Biochemist: The target is a STAS domain-containing protein from Plantactinospora, possibly just one domain of it, and the binder is a nanobody.

Target sequence: MVMTAGPLRVDVVERDRPSVTLRLAGDLAFDTSAQLLRAAERLLAEGYCRLRIDLAALRLCDSSGLSALIEVHHAARDAGGWMRPVGPSRPLLGLFARTGLDRVFLLDGTPVGDRATG

Starting nanobody: QVQLQESGGGLVQPGGSLRLSCAASGRISSIDVASWFRQAPGKEREFVAVAIWAGGRTFYADSVQGRFTVSRDDAKNTVYLQMNSLKPEDTAVYYCAIITNFRGFDDPAYWGQGTQVTVSS

Predicted starting complex, target first:
């Protein structure tokens, strides 16, 4: 094996109009990110503008993978909805926090840092 | 190994503009992600903007959307924050953070020491 970007699986695991949950498993990287983008585009065209992206089984996310997630976020926002990551591993959540992407992905909800609930 | 120097802060009147720079030096092959944060006295550090080199994506906190722009000069390993239409609530120490050689979840972010922006009449 000379070069391996592991596969990505994208499964629709729950539909509840206008919400849908996609589960990602494997590697979200340069050569696999198009699978996520195509799945999101199809669901948006079908009227699902609230995308929950289950990241619990994601093993790898490079900068192309981050860009793909952001692109889905934009597309969902443009359709009047949102994209929300669900279940990222502790290391991935740390990456989101270090980059501020946890704020980007939760901007249309009640972000933890912007609310006075405690 | 990586050093960041923020600059460009200062005192400005409401409605004014400033451009912050974040120059990276040391053992850097590339800047893959750059973020700006700010911290006002007595408040938690908050997100301002992020730029991701792959795909050319930039994103902004709602409080600065339309007023702030992130840009870059790859030849100089420098990231900029153009701040227009400044308001008193933008007063804070501004920090940049970068990730270089981005490979996955555990890559460290490097932080600068901050530059003060004060918006006051």
């Amino acid at each position: 094996m000379v070069m391996t970007a592991g596969p990505l699986r994208v499964d629709v695991v729950e539909r509840d109009r206008p919400s849908v949950t996609l589960r990602l498993a494997g590697d979200l990287a340069f050569d696999t990110s198009a699978q996520l983008l195509r799945a999101a585009e199809r669901l948006l065209a079908e009227g699902y503008c609230r995308l929950r992206i289950d990241l619990a089984a994601l093993r790898l996310c490079d900068s192309s993978g981050l860009s793909a997630l952001i692109e889905v976020h934009h597309a969902a926002r443009d359709a009047g909805g949102w994209m929300r990551p669900v279940g990222p591993s502790r290391p991935l959540l740390g990456l989101f926090a270090r980059t501020g992407l946890d704020r980007v992905f939760l901007l249309d909800g009640t972000p933890v840092g912007d609310r006075a609930t405690g | 190994q990586v050093q960041l120097q923020e600059s460009g802060g200062g005192l400005v009147q409401p409605g004014g503009s400033l451009r912050l720079s974040c120059a990276a030096s040391g053992r850097i092959s590339s800047i893959d992600v750059a973020s700006w944060f700010r911290q006002a006295p007595g408040k938690e550090r908050e997100f301002v903007a992020v730029a991701i080199w792959a795909g050319g994506r930039t994103f902004y906190a709602d409080s600065v959307q339309g007023r702030f722009t992130v840009s870059r000069d790859d030849a100089k390993n420098t990231v900029y924050l153009q701040m227009n239409s400044l308001k008193p609530e933008d007063t804070a120490v501004y920090y940049c953070a970068i990730i270089t050689n981005f490979r996955g979840f555990d890559d460290p972010a490097y932080w600068g020491q901050g530059t003060q922006v004060t918006v006051s009449s």

Numbering runs sequentially along each chain. What is the site like?

Structural biologist: It is mostly helical. One target helix presents S63, L66, S67, I70, E71 and H74. Nearby lie P91, L92, L95, R98, T99 and V104, and the loop from R59 to D62. All structures and binding outcomes here come from computation, and none from experiment.

Biochemist: Each step is compared with the parent sequence, the best design so far. We begin with F to R at binder position 102, in CDR3, where the ring rests on target D62, S63, L66 and L95.

Structural biologist: Computed binding is essentially unchanged, so the parent sequence stays. The arginine only grazes target M3. The ring's contacts appear dispensable.

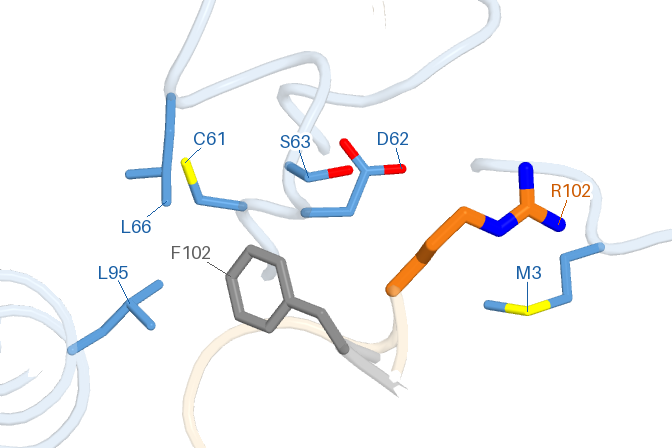
F to R at position 102 near target S63, L66 and L95, with the old side chain gray, the new one orange and target residues blue. Only one of the repeated predictions is pictured each time, with dashes for its possible hydrogen bonds; a bond that most other predictions lack is treated as absent in the text.

Biochemist: What about R to K at position 103 with F to I at position 105? The arginine brushes target L60. The phenylalanine lies against target R59 to C61, P91 and L92, with a backbone hydrogen bond to R98.

Structural biologist: The score is about level, and neither is kept. Lysine still brushes L60. Isoleucine trades R59 for L95 and holds the backbone bond, so an aliphatic side chain seems an adequate substitute.

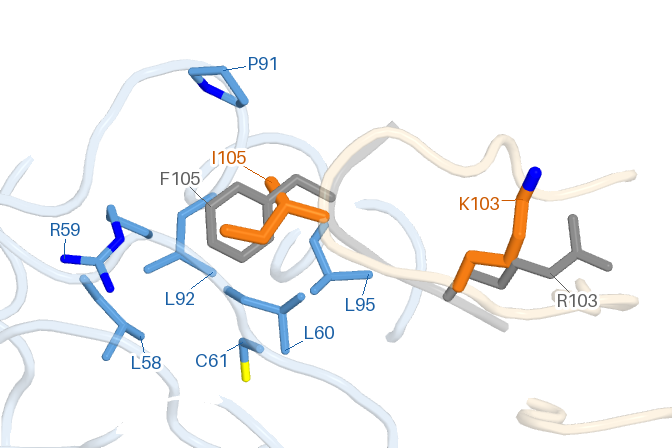
F to I at position 105 and R to K at position 103, by target L60, P91 and L92.

Biochemist: Next are S to G at position 35 and R to S at position 103. Binder S35, in CDR1, touches target T99 and hydrogen-bonds to its backbone.

Structural biologist: Computed binding goes down sharply, and both are dropped. No reliable complex is predicted. Losing the serine hydroxyl is a plausible cause, but the pair cannot be separated.

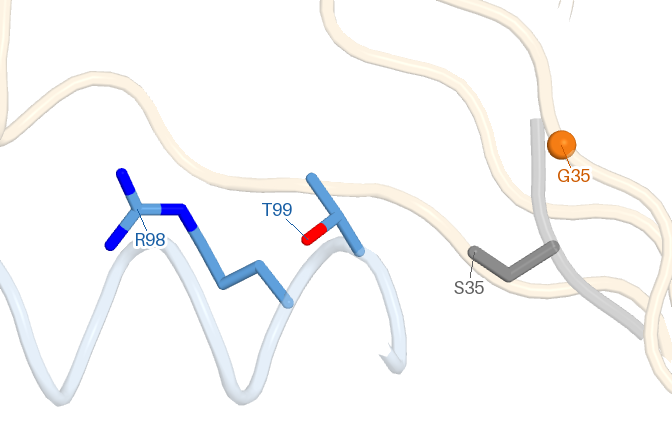
S to G at position 35, beside target R98 and T99.

Biochemist: And G to R at position 55, in CDR2, where glycine hardly reaches target S67?

Structural biologist: It is expected to make little difference and is left out. The arginine contacts target S67, hydrogen-bonds to S33 and forms a salt bridge with E71, while binder D62 pairs with target R77. However, binder A54 loses its bond to S67 and binder R57 leaves I70, perhaps cancelling the gains.

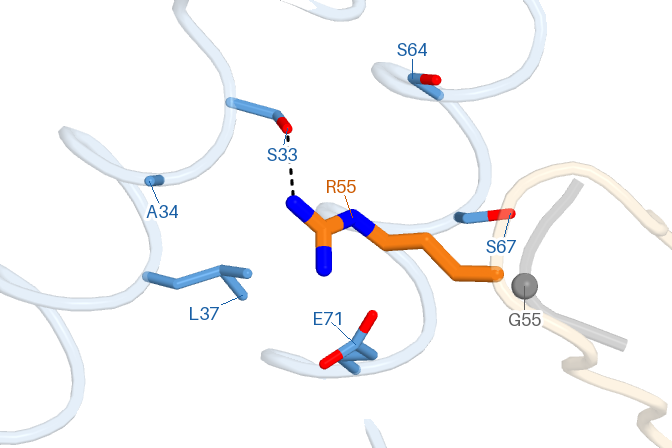
G to R at position 55, with target S33, S67 and E71.

Biochemist: Take R to E at position 57 with D to R at position 106. The arginine lies along target S67, I70 and E71, forming a salt bridge with E71. The aspartate skims R98.

Structural biologist: Computed binding holds steady, as does the parent sequence. Glutamate keeps the packing but puts like charge near E71, binder A54 loses its bond to S67, and the new arginine meets target P91. The salt bridge may be worth little, unless the second mutation compensates.

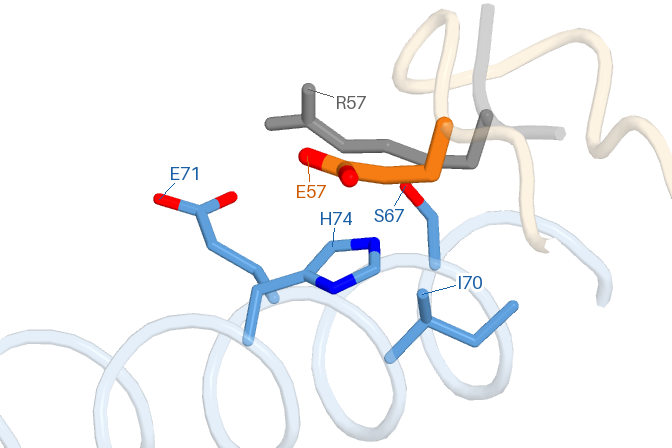
R to E at position 57, near target S67, I70 and E71.

Biochemist: How about F to L at position 59 and A to L at position 109? The ring touches target H73, H74 and V104, and the alanine touches R98.

Structural biologist: They roughly tie with the parent sequence and are set aside. Binder L59 exchanges target H73 for I70, and binder L109 stays against R98, apparently an even trade.

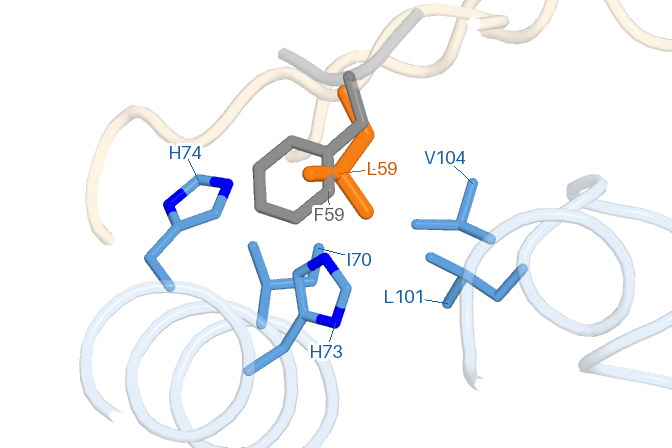
F to L at position 59, among target I70, H73, H74 and V104.

Biochemist: Suppose we make F to Y at both positions 102 and 105, the rings against target L66 and P91 respectively.

Structural biologist: That design is inferior by the score and is discarded. Binder Y102 bonds to the target C61 backbone but leaves S63 and L66, while Y105 trades R59 for L95. Two added hydroxyls may be awkward on this largely nonpolar patch.

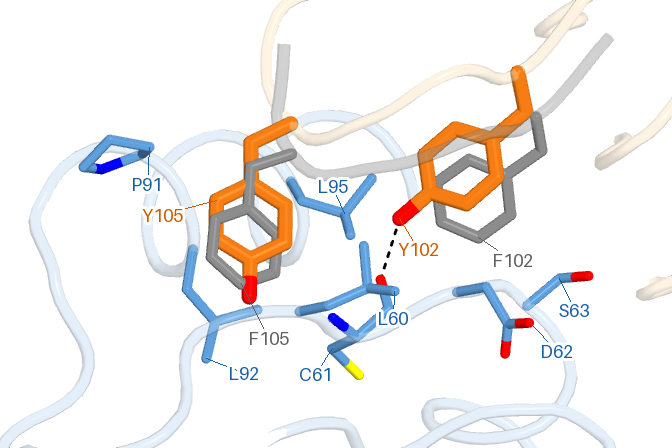
F to Y at positions 102 and 105, with target C61, P91 and L95.

Biochemist: With those same rings, what of F to L at position 102 and F to S at position 105?

Structural biologist: Computed binding hardly moves, so both phenylalanines remain. Leucine loses target L66. Serine leaves the target loop but retains P91, L92 and the backbone bond to R98. Neither position seems to need a ring.

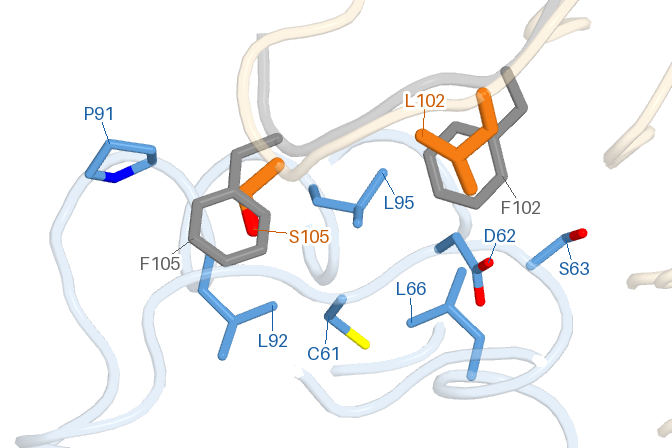
F to L at position 102 and F to S at position 105, near target S63, P91 and L92.

Biochemist: Now V to A at position 33 and A to Y at position 54. The valine touches target T99. The alanine sits against S63 and S64, its backbone bonded to S67.

Structural biologist: The pair is expected to hurt badly and is rejected. The prediction settles on no trustworthy arrangement. Tyrosine might crowd the helix, or alanine might leave T99 poorly covered.

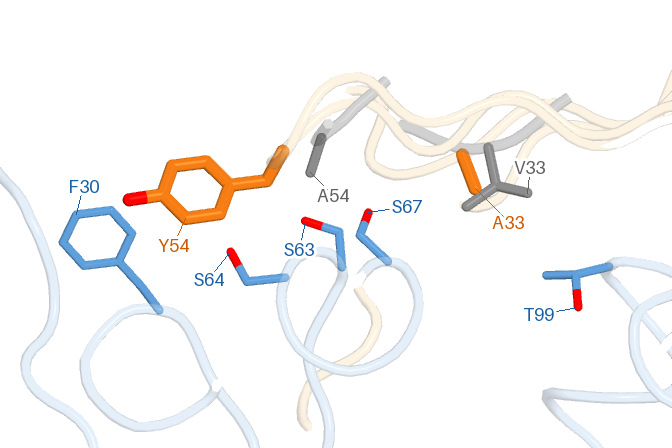
A to Y at position 54 and V to A at position 33, by target S63, S64 and T99.

Biochemist: Then R to S at position 57 with F to M at position 105? These are the arginine paired with target E71 and the ring beside P91 and L92.

Structural biologist: Computed binding goes up a great deal, making this the parent sequence. Serine hydrogen-bonds to target E71 and to both the side chain and backbone of S67, and still touches I70. Methionine fits against C61, P91, L92 and L95, keeping the R98 bond. Short polar links and flexible nonpolar packing could both contribute.

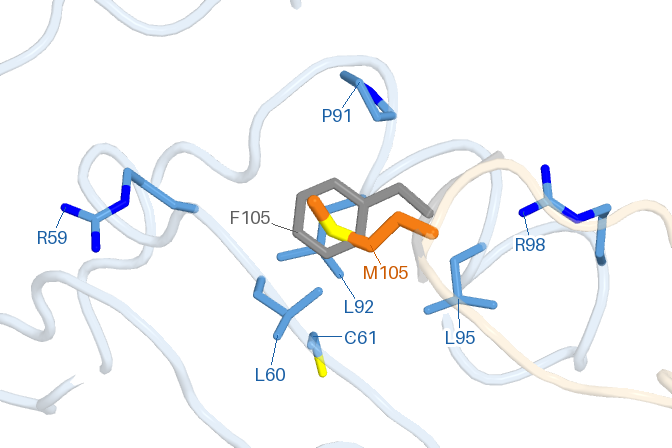
F to M at position 105, with target C61, P91, L92 and L95.

Biochemist: From there, consider A to P at position 54 and T to V at position 100. The alanine now rests only on target S63, and the threonine has no lasting target contact.

Structural biologist: This is superior by the score, and both carry forward. The contacts don't explain it: proline scarcely meets S63, valine finds no steady partner, and binder S57 loses its bond to the S67 backbone. The loops may simply be better shaped.

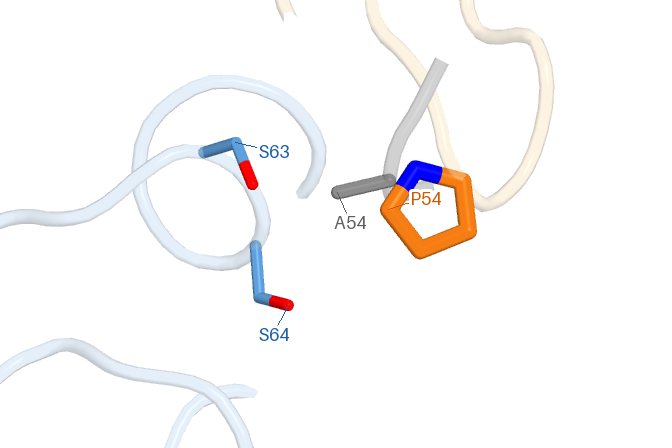
A to P at position 54, beside target S63 and S64.

Biochemist: What about V to I at position 33, against target T99, with F to Y at position 102, against D62, S63, L66 and L95?

Structural biologist: Computed binding is much the same, and neither is adopted. Isoleucine keeps T99. Tyrosine again bonds to the C61 backbone and leaves S63 and L66, while binder S57 loses its bond to S67. Tyrosine at 102 is therefore not always costly.

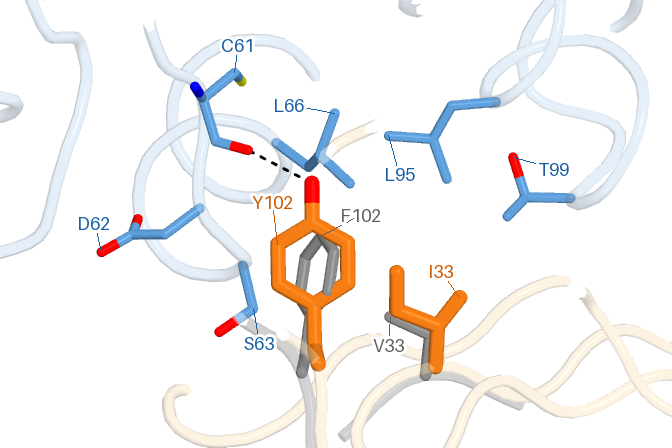
F to Y at position 102 and V to I at position 33, near target C61, L95 and T99.

Biochemist: And F to W at position 59, the ring on target H73, H74 and V104?

Structural biologist: It is expected to help and joins the parent sequence. Tryptophan keeps those contacts and reaches target R77. This mutation stands alone, so the credit is its own, probably because the broader ring covers more of the helix.

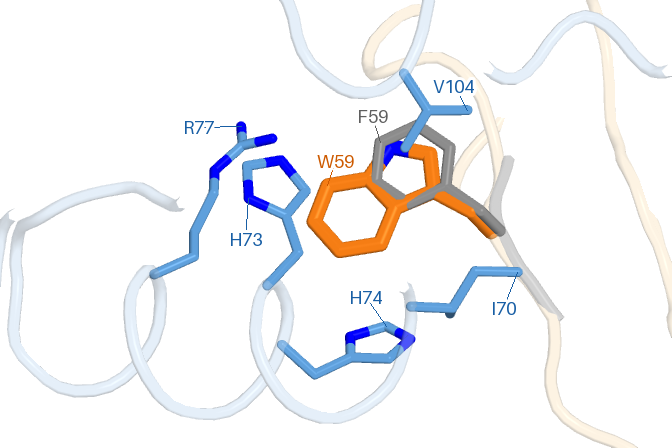
F to W at position 59, with target H73, H74, R77 and V104.

Biochemist: Next come A to E at position 97 and R to V at position 103. The alanine grazes target R98, and the arginine grazes M3 and L60.

Structural biologist: Computed binding goes down, so both are dropped. Glutamate presses against R98 without forming a salt bridge, and valine only brushes L60. Enclosing an unpaired charge could be the cost, though valine may share the blame.

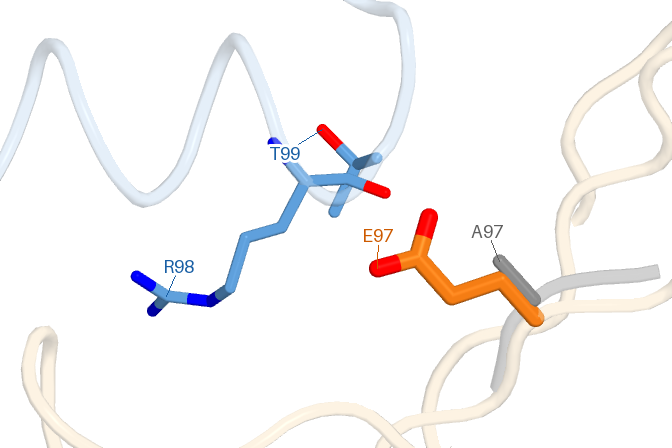
A to E at position 97, beside target R98 and T99.

Biochemist: How do S to G at position 57 and A to V at position 109 fare? The serine bonds to target S67 and E71 and touches I70, while the alanine meets R98.

Structural biologist: They are far inferior by the score and are not retained. Glycine offers only a backbone bond to S67, and binder P54 gains one too. Valine still meets R98. The missing serine side chain is the likelier cause.

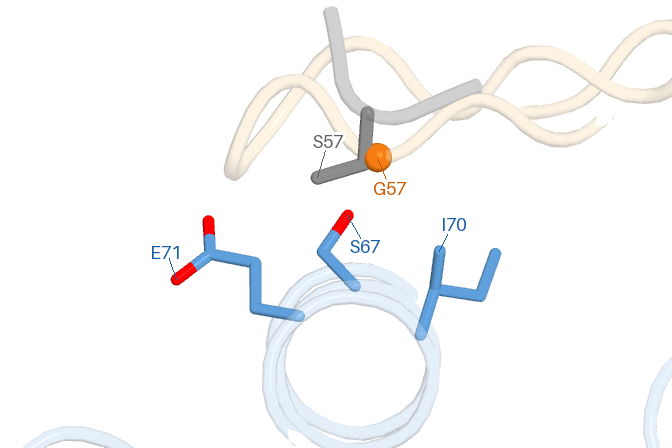
S to G at position 57, near target S67, I70 and E71.

Biochemist: Consider V to T at position 50 and T to Q at position 58. The valine lightly touches target I70, T99, L101 and V104. The threonine's backbone bonds to H74.

Structural biologist: Computed binding goes down steeply, and the parent sequence stands. Glutamine loses the H74 bond. Binder T50 bonds to the target T99 backbone, while binder S35 switches to the R98 backbone and V33 leaves T99. The new hydroxyl may displace S35 and shift the interface.

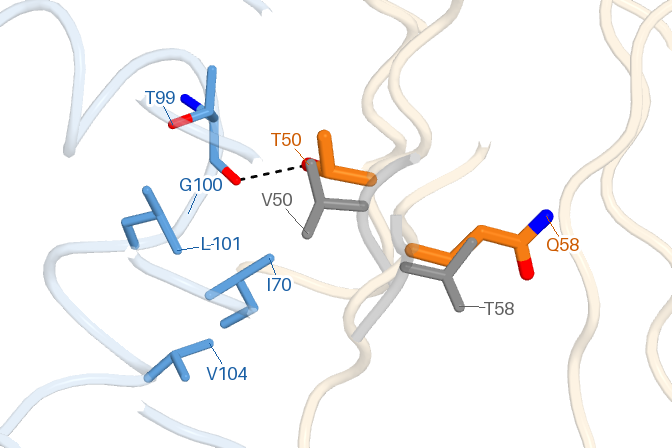
V to T at position 50 and T to Q at position 58, with target I70, T99 and V104.

Biochemist: What of D to Q at position 106, which just skims target P91 and R98?

Structural biologist: It is expected to be neutral and is passed over. Glutamine skims the same residues, although binder M105 slips off L95. The charge here seems unimportant.

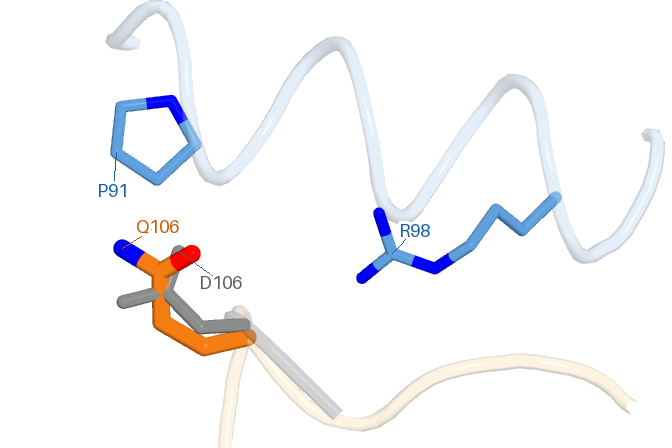
D to Q at position 106, by target P91 and R98.

Biochemist: And I to E at position 52, which nestles against target S63, L66, S67 and I70?

Structural biologist: That is expected to hurt, so isoleucine stays. Glutamate hydrogen-bonds to S67 but loses L66 and I70. A polar bond apparently cannot replace that hydrophobic packing.

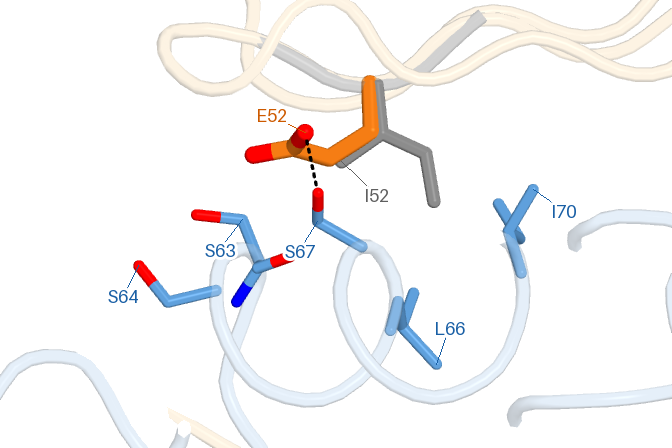
I to E at position 52, with target S63, L66, S67 and I70.

Biochemist: What about S to T at position 35 with S to R at position 57? The first serine bonds to the target T99 backbone, the second to S67 and E71.

Structural biologist: Computed binding goes down heavily, and both serines stay. Threonine preserves the T99 bond. Arginine restores the E71 salt bridge but gives up I70 and the S67 bond. This fits a preference for serine at 57, though threonine's extra methyl could also matter.

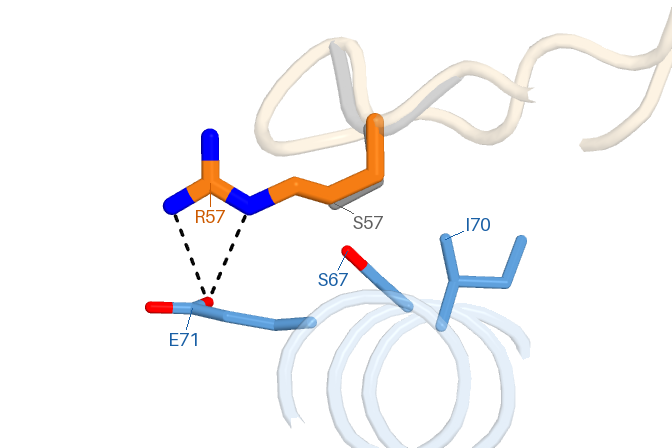
S to R at position 57, near target S67, I70 and E71.

Biochemist: Which design is best overall?

Structural biologist: The one carrying P54, S57, W59, V100 and M105. It is far superior to the start by the score, with a confidently predicted interface.

Final nanobody: QVQLQESGGGLVQPGGSLRLSCAASGRISSIDVASWFRQAPGKEREFVAVAIWPGGSTWYADSVQGRFTVSRDDAKNTVYLQMNSLKPEDTAVYYCAIIVNFRGMDDPAYWGQGTQVTVSS

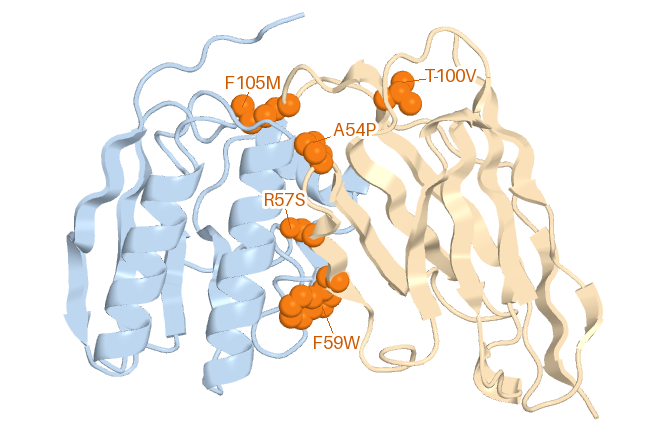
The final complex, with the target pale blue, the binder pale orange and side chains that differ from the start as orange spheres.

Biochemist: So what does this target want from a binder?

Structural biologist: Along the target's central helix, the predictions favor hydrophobic I52 against L66 and I70, a small hydroxyl at 57 for S67 and E71, the backbone bond from T58 to H74, and a broad aromatic at 59 reaching R77. Around target T99 and G100, they favor keeping binder V33, S35 and nonpolar V50, with framework F37 and F47 alongside.

In CDR3, they favor methionine at 105 against target P91, L92 and L95, with the backbones of 105 and 107 holding R98, while 102 and 106 are tolerant. Methionine's gain is shared with S57, and P54 and V100 are likewise supported only as a pair.

The predictions argue against glutamate at 52. Less certainly, since these came in pairs, they disfavor glycine at 35 or 57, a return to arginine at 57, tyrosine at 54, threonine at 50 and glutamate at 97. Close packing and short hydrogen bonds appear to serve this site better than added salt bridges.